Designing a minibinder for an archaeal Trm112 family protein

A phenylalanine sits on a helix of our target, an archaeal Trm112 family protein, just past a loop rich in greasy side chains. The site around it also offers charged residues and exposed backbone. What should a 75-residue minibinder set against such a surface? Every structure here, and every verdict on whether binding rises, falls or holds, is computed rather than measured.

The target is: MCKLKYRLMDILACPMCRNFPLRLIVFSRDSRYSVKETMRCELYCSYHDGLIEQLKETNCKECYSFEITDGLLICQRCGRWYAIIDEIPIMLPDNFRDRKREREFVERWGDKIPPEILKTLSME

The starting binder is: DDFIARILRKLRELNGNSEIVEAVASALERMPDVDEELVDHIERILEKAAKSSKRQKYFVLLASILLSAKKFKFQ

The predicted pose of the binder on its target:
């Protein structure tokens, strides 16, 4: 399995409304001590939560030492959200969403979801 | 050698939802310039999928990345 790096957020937009960047909330990540190669983000650094043009420095060695396992992606334009489960960002169009899996995800991670977002998710 | 054809062939081999494969195909047809980093991600996924019994995971990962790549913006 390809390991999920923060850098992937620099190439992903909302699959429905195409808004970029998505808001990333990390619930769980693994750490690695050996980082072979890094690549600086082109437009948006999700690790430092900022546009590359506005950041003076980026710690890409530290960023690449983390591998995201679980989290939440939020489109702030349309309000859609996408779960990251077991290193997979599940970014499918509305017609292919698995509502049972989504409910299970919210139940599992509810304590880590910001209250304003949790209220939106639980109204489904 | 056709990158798009190879991606779509692998998606079908992963026993994915045919409607999702069609959505991905449509998205790829609108991609006038292939992001080199996106190509690298896809190639690594294809290599791992060839060696793995976890076909559905690789299908979801590949489809999600292709449907969500920012280079498909039309705004």
């Amino acid at each position: 399995m390809c390991k999920l790096k923060y850098r992937l957020m620099d190439i992903l937009a909302c699959p429905m409304c195409r808004n970029f960047p998505l808001r990333l909330i990390v619930f769980s990540r693994d750490s690695r001590y050996s980082v072979k190669e890094t690549m600086r983000c082109e437009l948006y650094c999700s690790y430092h939560d900022g546009l590359i043009e506005q950041l003076k420095e980026t710690n890409c060695k530290e960023c690449y030492s983390f591998e995201i396992t679980d989290g939440l992606l939020i489109c702030q334009r349309c309000g859609r959200w996408y779960a990251i489960i077991d290193e997979i960002p599940i970014m499918l169009p509305d017609n292919f969403r698995d509502r049972k899996r989504e409910r299970e995800f919210v139940e599992r991670w509810g304590d880590k979801i910001p209250p304003e977002i949790l209220k939106t998710l639980s109204m489904e | 050698d056709d990158f798009i054809a190879r991606i779509l062939r692998k998606l079908r081999e992963l026993n994915g939802n045919s409607e999702i494969v069609e959505a991905v195909a449509s998205a790829l047809e609108r991609m006038p310039d292939v992001d080199e980093e996106l190509v690298d991600h896809i190639e690594r996924i294809l290599e791992k999928a060839a060696k793995s019994s976890k076909r559905q995971k690789y299908f979801v990962l590949l489809a999600s990345i292709l449907l969500s790549a920012k280079k498909f913006k039309f705004q």

That phenylalanine is target F96, and binder E19 and I20 initially rest against it. Most other contacts come from the binder's third and fourth helices and the tail that follows them.

1. Take Y to V at position 58, A to L at position 69, K to Y at position 70 and Q to Y at position 75: gain, loss, or wash? A large predicted loss. In the starting tail, K70 lies against target D10, I11, F20 and L43 and hydrogen-bonds to the target backbone, while the backbone of A69 bonds to target R18. Binder Y58 touches target M1, and Q75 has no lasting partner. The variant cannot be placed reliably on the target, so we have no new contacts to read and no single edit to blame.

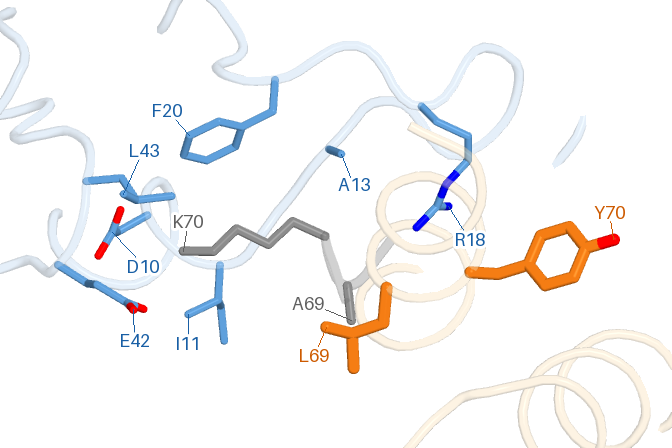
K to Y at position 70 and A to L at position 69 are laid onto the earlier pose near target D10, I11 and R18, with old side chains gray, new ones orange and target residues blue. In every panel, a dashed line is a polar contact in that particular model; a bond that most other predictions lack is treated as absent in the text.

2. With V to A at position 39, V to Q at position 60, L to I at position 61 and K to R at position 70, do we have a poorer binder than the start? No, it is predicted to be a better one. R70 keeps the lysine's contacts and adds salt bridges to target D10 and E42, as arginine's broad charged tip is well shaped to do. The binder also shifts: its second helix leaves target F96, Q60 meets that ring where valine met target I88 and I90, and D35 pairs with target R7. Binder I61 only grazes the target, and position 39 stays out of contact. The new charge pairs plausibly help, though no edit is isolated. All four carry forward in the best design so far.

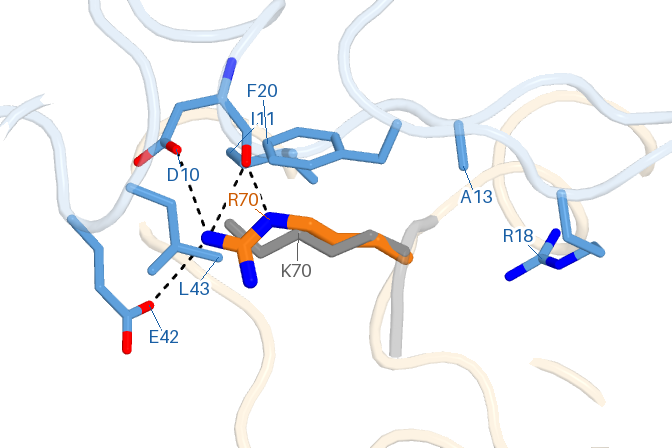
K to R at position 70 is shown with target D10, I11, F20, E42 and L43.

3. How would you describe the impact of E to I at position 37, H to R at position 41, I to Y at position 61 and S to I at position 68? Strongly negative, by prediction. I37 cannot keep glutamate's salt bridge to target R7 or its hydrogen bond to target Y64. I68 reaches target L12 and P15, but the backbone bond to target A13 disappears. R41 gains hydrogen bonds to the target backbone, and Y61 to target R101, yet these apparently do not make up for the disruption.

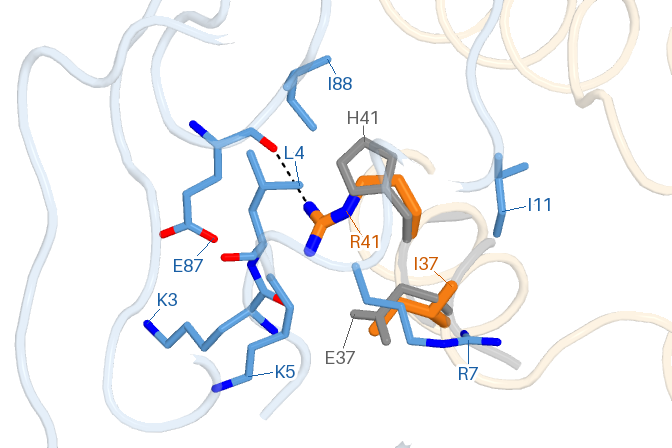
H to R at position 41 and E to I at position 37 appear with target K3, L4, R7 and E87.

4. Is a variant with R to D at position 44, E to D at position 47, K to E at position 48 and F to W at position 74 predicted to bind more strongly? No, more weakly. Binder K48 formed a salt bridge with target D86, whereas E48 bonds to the backbone of target M1. D44 stays by the target's first residues, D47 loses a faint contact, and W74 rests on target R18 as phenylalanine did. Making the third helix more acidic probably suits the neighborhood of target D86 and E87 poorly.

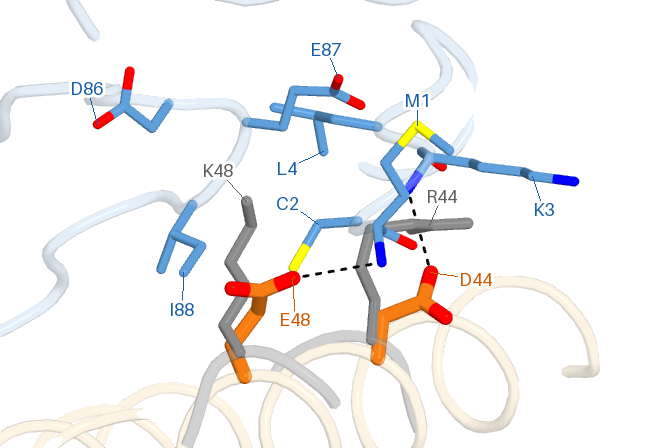
R to D at position 44 and K to E at position 48 appear with target M1, K3, D86 and E87.

5. Try L to Y at position 38, K to N at position 48, K to A at position 71 and F to I at position 72: gain, loss, or wash? A heavy loss, as computed. Neutral N48 and A71 give up the lysines' salt bridges to target D86 and E42, respectively. Y38 still touches target I11, but neighboring E37 loses its packing against target K5, R7 and L8. Position 72 skims target R18 either way. Lost charge pairs and a disturbed third helix may both contribute.

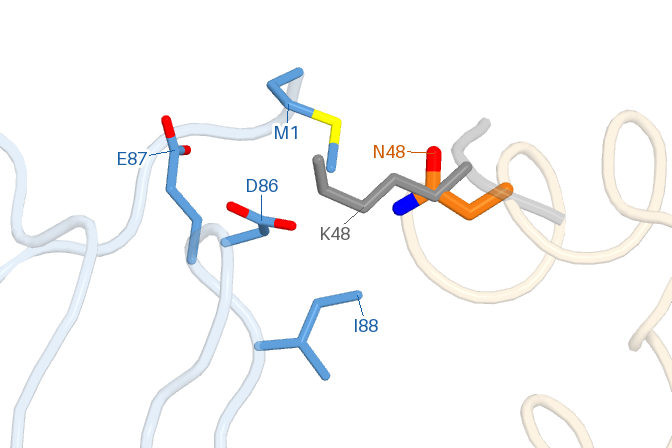
K to N at position 48 is shown with target D86, E87 and I88.

6. Does E to A at position 37 alone give a poorer binder than the best design so far? No, the prediction is for about equal binding. Alanine keeps a contact with target R7 but gives up the salt bridge, the hydrogen bond to target Y64 and the remaining packing. Meanwhile, binder L38 gains target L8, and S64 bonds to the backbone of target M91. Perhaps these compensate, or perhaps glutamate contributes less than its contacts suggest. The edit is not kept.

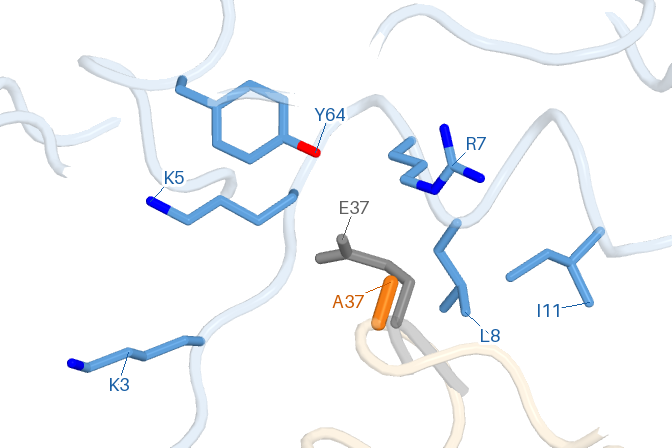
E to A at position 37 is shown with target K5, R7, L8 and Y64.

7. What is the impact of D to R at position 35, Q to S at position 60, K to P at position 71 and F to Y at position 72? Very negative, the prediction says. R35 trades aspartate's salt bridge with target R7 for one with target E42, which Y72 also touches, while P71 loses the lysine's bridge to that same glutamate. The shorter S60 no longer reaches target F96. Proline may also constrain the tail, but these effects cannot be separated.

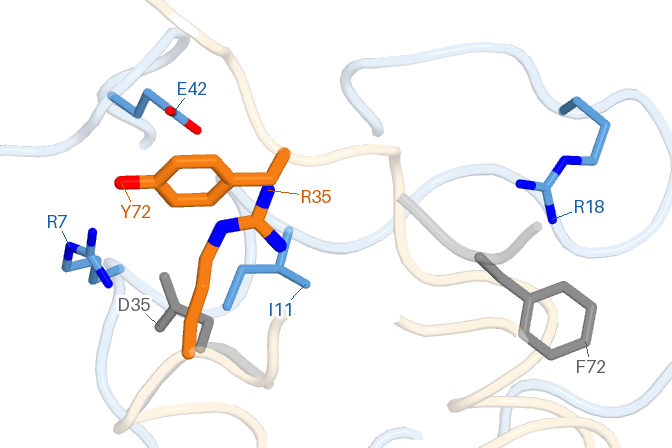
D to R at position 35 and F to Y at position 72 appear with target R7, I11, R18 and E42.

8. Is R to Y at position 70 predicted to strengthen binding? No, it appears to weaken it greatly. The arginine lay along target I11, F20 and L43 while pairing with D10 and E42. With tyrosine, no dependable bound arrangement emerges. Since this edit stands alone, we can infer that a rigid, neutral ring is a poor substitute for a long, positive side chain here.

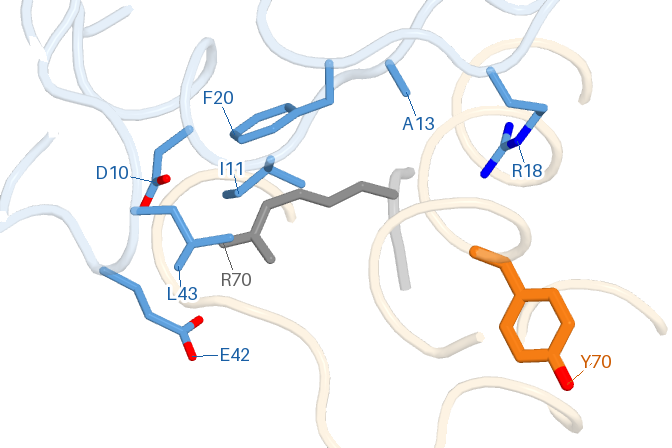
R to Y at position 70 is laid onto the earlier pose beside target D10, I11, F20 and E42.

9. A quick check on S to Y at position 64: gain, loss, or wash? A predicted gain. On the fourth helix, serine touched only target L92, while tyrosine spreads across L92, P93 and F96. Aromatic rings sit well against proline and other rings, so fuller coverage of this greasy patch is the likely reason. Binder I45 and Y58 also settle against target I88. This variant becomes the best design so far.

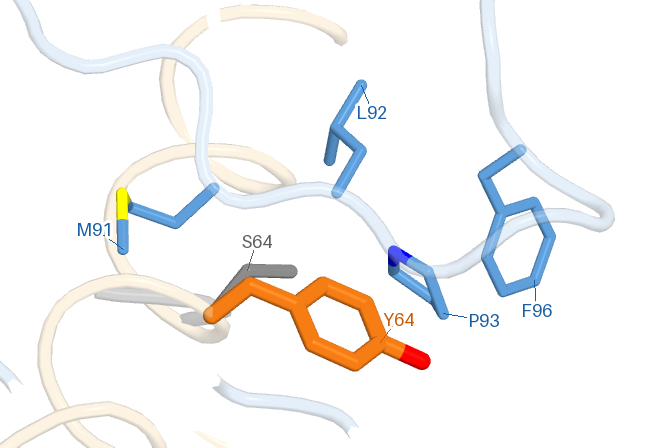
S to Y at position 64 is shown with target M91, L92, P93 and F96.

10. Does K to L at position 48 make a poorer binder? Yes, a much poorer one in the model. Leucine preserves the contact with target I88 but cannot supply lysine's salt bridge to target D86 or its hydrogen bond to that residue's backbone. Hydrophobic contact alone seems insufficient at this point on the third helix.

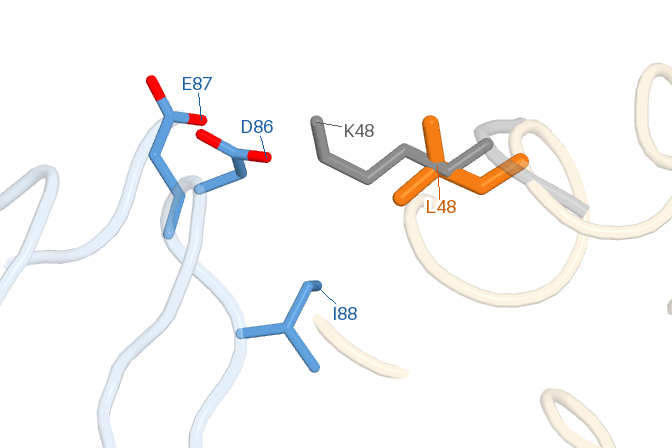
K to L at position 48 is shown with target D86, E87 and I88.

11. How would you describe the impact of R to Y at position 70 now that the binder carries Y64? Strongly negative again, as predicted binding goes. Y70 merely brushes target I11, and the arginine's salt bridges and backbone bonds are gone. Binder E37 and L38 lose their hold on target I11 too, suggesting that R70 helps seat more than the tail.

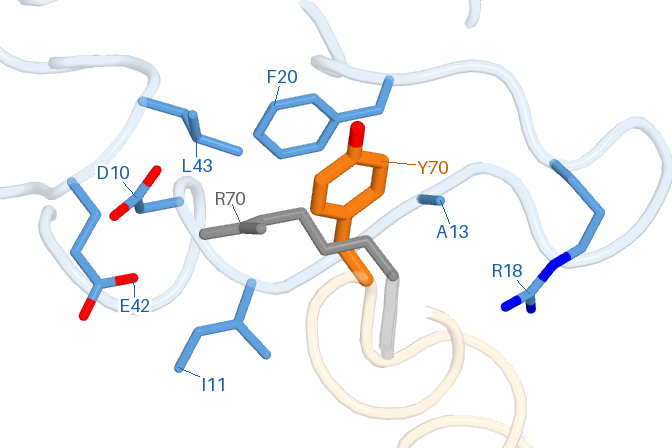
R to Y at position 70 is shown with target D10, I11, E42 and L43.

12. Should we expect stronger binding from E to N at position 37, I to L at position 61, L to M at position 67 and F to H at position 74? No, it is predicted to be weaker. N37 hydrogen-bonds to target R7 and Y64 but lacks the salt bridge, a loss that alanine tolerated earlier. L61 adds target I88 and I90 to its contact with L92, while M67 and H74 both stay engaged with target R18. The contacts do not readily explain this decline.

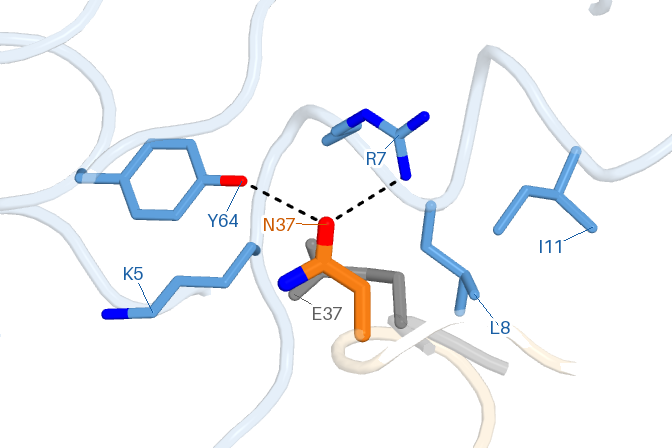
E to N at position 37 is shown with target K5, R7, L8 and Y64.

13. Now L to A at position 38: gain, loss, or wash? A large computed loss. Leucine reaches from the third helix to target L8 and I11, and alanine is too short to stay in touch with either. Covering those hydrophobic side chains appears to matter a great deal. Compare position 37 next door, where trimming a busier residue to alanine changed little.

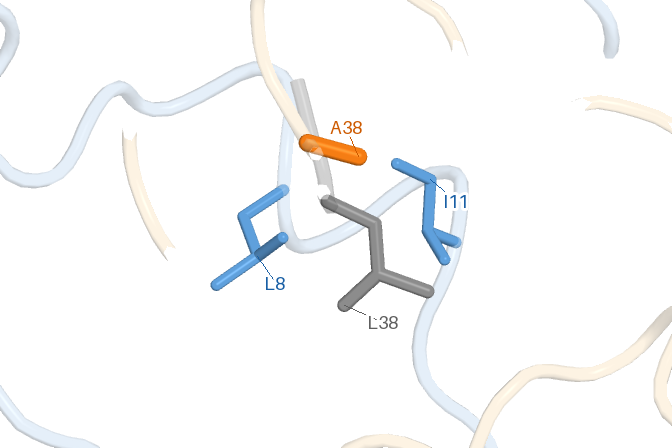
L to A at position 38 is shown with target L8 and I11.

14. Is the binder poorer with L to R at position 38, Y to H at position 64, S to E at position 68 and F to E at position 74? Yes, it is predicted to be far poorer. No trustworthy pose results, so we can reason only from the old contacts. Charges replace the residues that met target L8, I11 and M91, a smaller polar ring replaces the tyrosine on target L92, P93 and F96, and the ring against target R18 is gone. So much polarity probably fits the greasy patches badly.

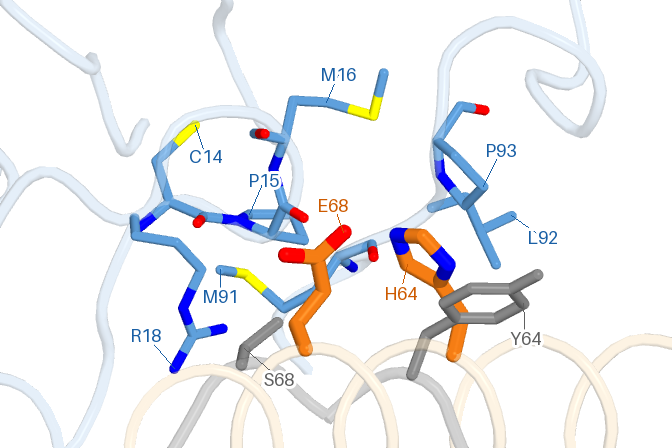
Y to H at position 64 and S to E at position 68 are laid onto the earlier pose near target P15, M91, L92 and P93.

15. What impact does K to D at position 48 have? A sharply negative one, by computation. Aspartate hardly reaches target I88 and loses the pairing with target D86. Like charges may repel, but neutral leucine also fared badly, so losing lysine's long, positive side chain is the simpler explanation.

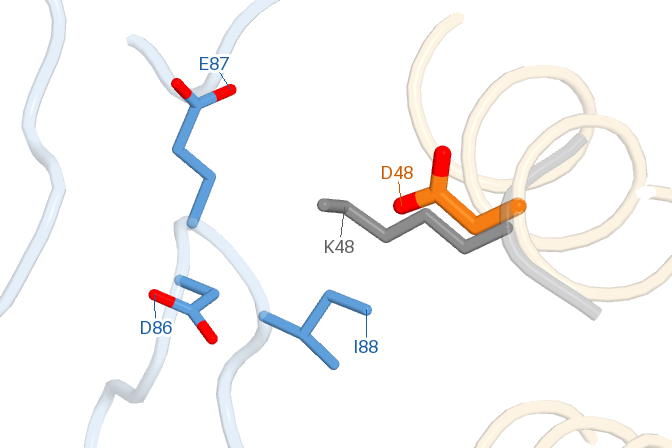
K to D at position 48 is shown with target D86, E87 and I88.

16. Is a variant with E to R at position 36, E to D at position 37, H to N at position 41 and R to H at position 44 predicted to bind more strongly? Yes, it appears to. Where glutamate only skimmed target M39, R36 lies against it and hydrogen-bonds to target Y64 and the backbone of target E37. It also approaches the like charge of target K36, but binder D37 and D40 now pair with that lysine, and D37 retains the bridge to target R7. N41 bonds to the backbone of target K3 as well as E87. H44 gives up a salt bridge with target E87, but removes a positive charge beside target K3 and bonds to the backbone of target D86. The richer polar network probably helps as a whole, and all four edits enter the best design so far.

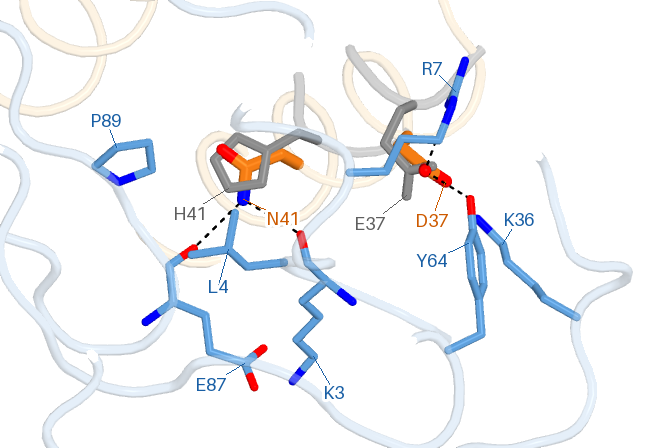
E to D at position 37 and H to N at position 41 appear with target K3, R7, K36, Y64 and E87.

17. Consider L to V at position 14, A to V at position 69, K to G at position 71 and F to P at position 74: gain, loss, or wash? A predicted loss. V69 keeps its backbone bond to target R18 and adds contact with target I11, while position 14 remains off the interface. But G71 loses the salt bridge to target E42, P74 leaves target R18, and binder R36 loses its bond to target Y64. A less firmly held tail may be responsible, and the edits are dropped.

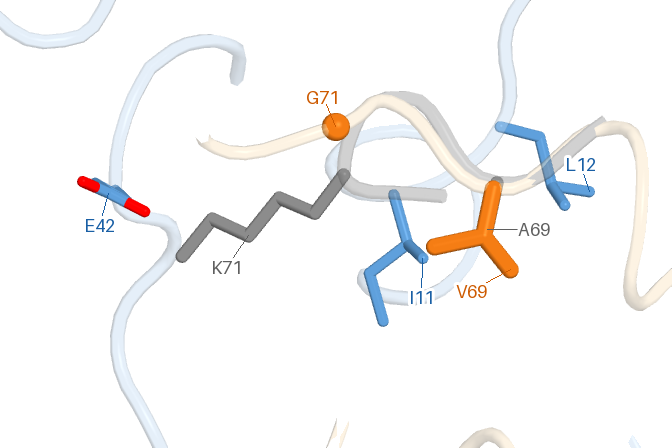
A to V at position 69 and K to G at position 71 appear with target I11, L12 and E42.

The best design overall is variant 16, which also carries the edits of variants 2 and 9. It is predicted to bind far better than the start, with a well-defined modelled interface.

Its sequence is: DDFIARILRKLRELNGNSEIVEAVASALERMPDVDRDLADNIEHILEKAAKSSKRQKYFQILAYILLSARKFKFQ

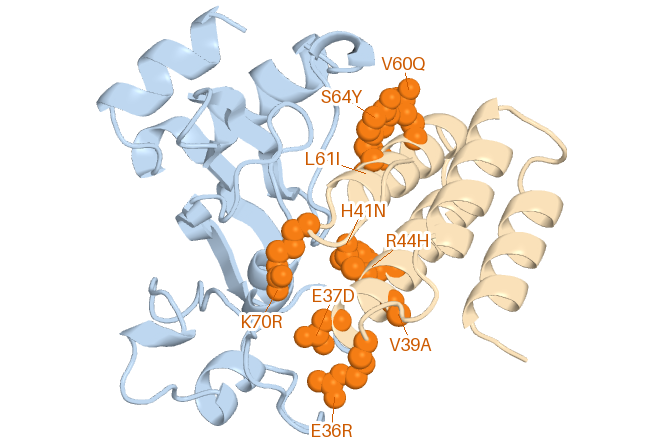
The whole final complex shows the target in pale blue and the binder in pale orange, with side chains that differ from the start as orange spheres.

So what does this target want? The single edits give the clearest answer. The predictions favor a long, positive side chain at binder position 70, here arginine between target D10 and E42, and lysine at position 48 beside target D86. They favor leucine at position 38 over target L8 and I11, and tyrosine at position 64 across target L92, P93 and F96.

With less certainty, since the edits came in groups, they favor polar side chains at binder positions 36, 37, 41 and 44 that meet the target's charges and exposed backbone, along with D35 near target R7, Q60 on target F96 and K71 near target E42. They disfavor tyrosine at position 70, a neutral or acidic residue at position 48, trimming position 38 to alanine and, more tentatively, placing charges against the hydrophobic patches.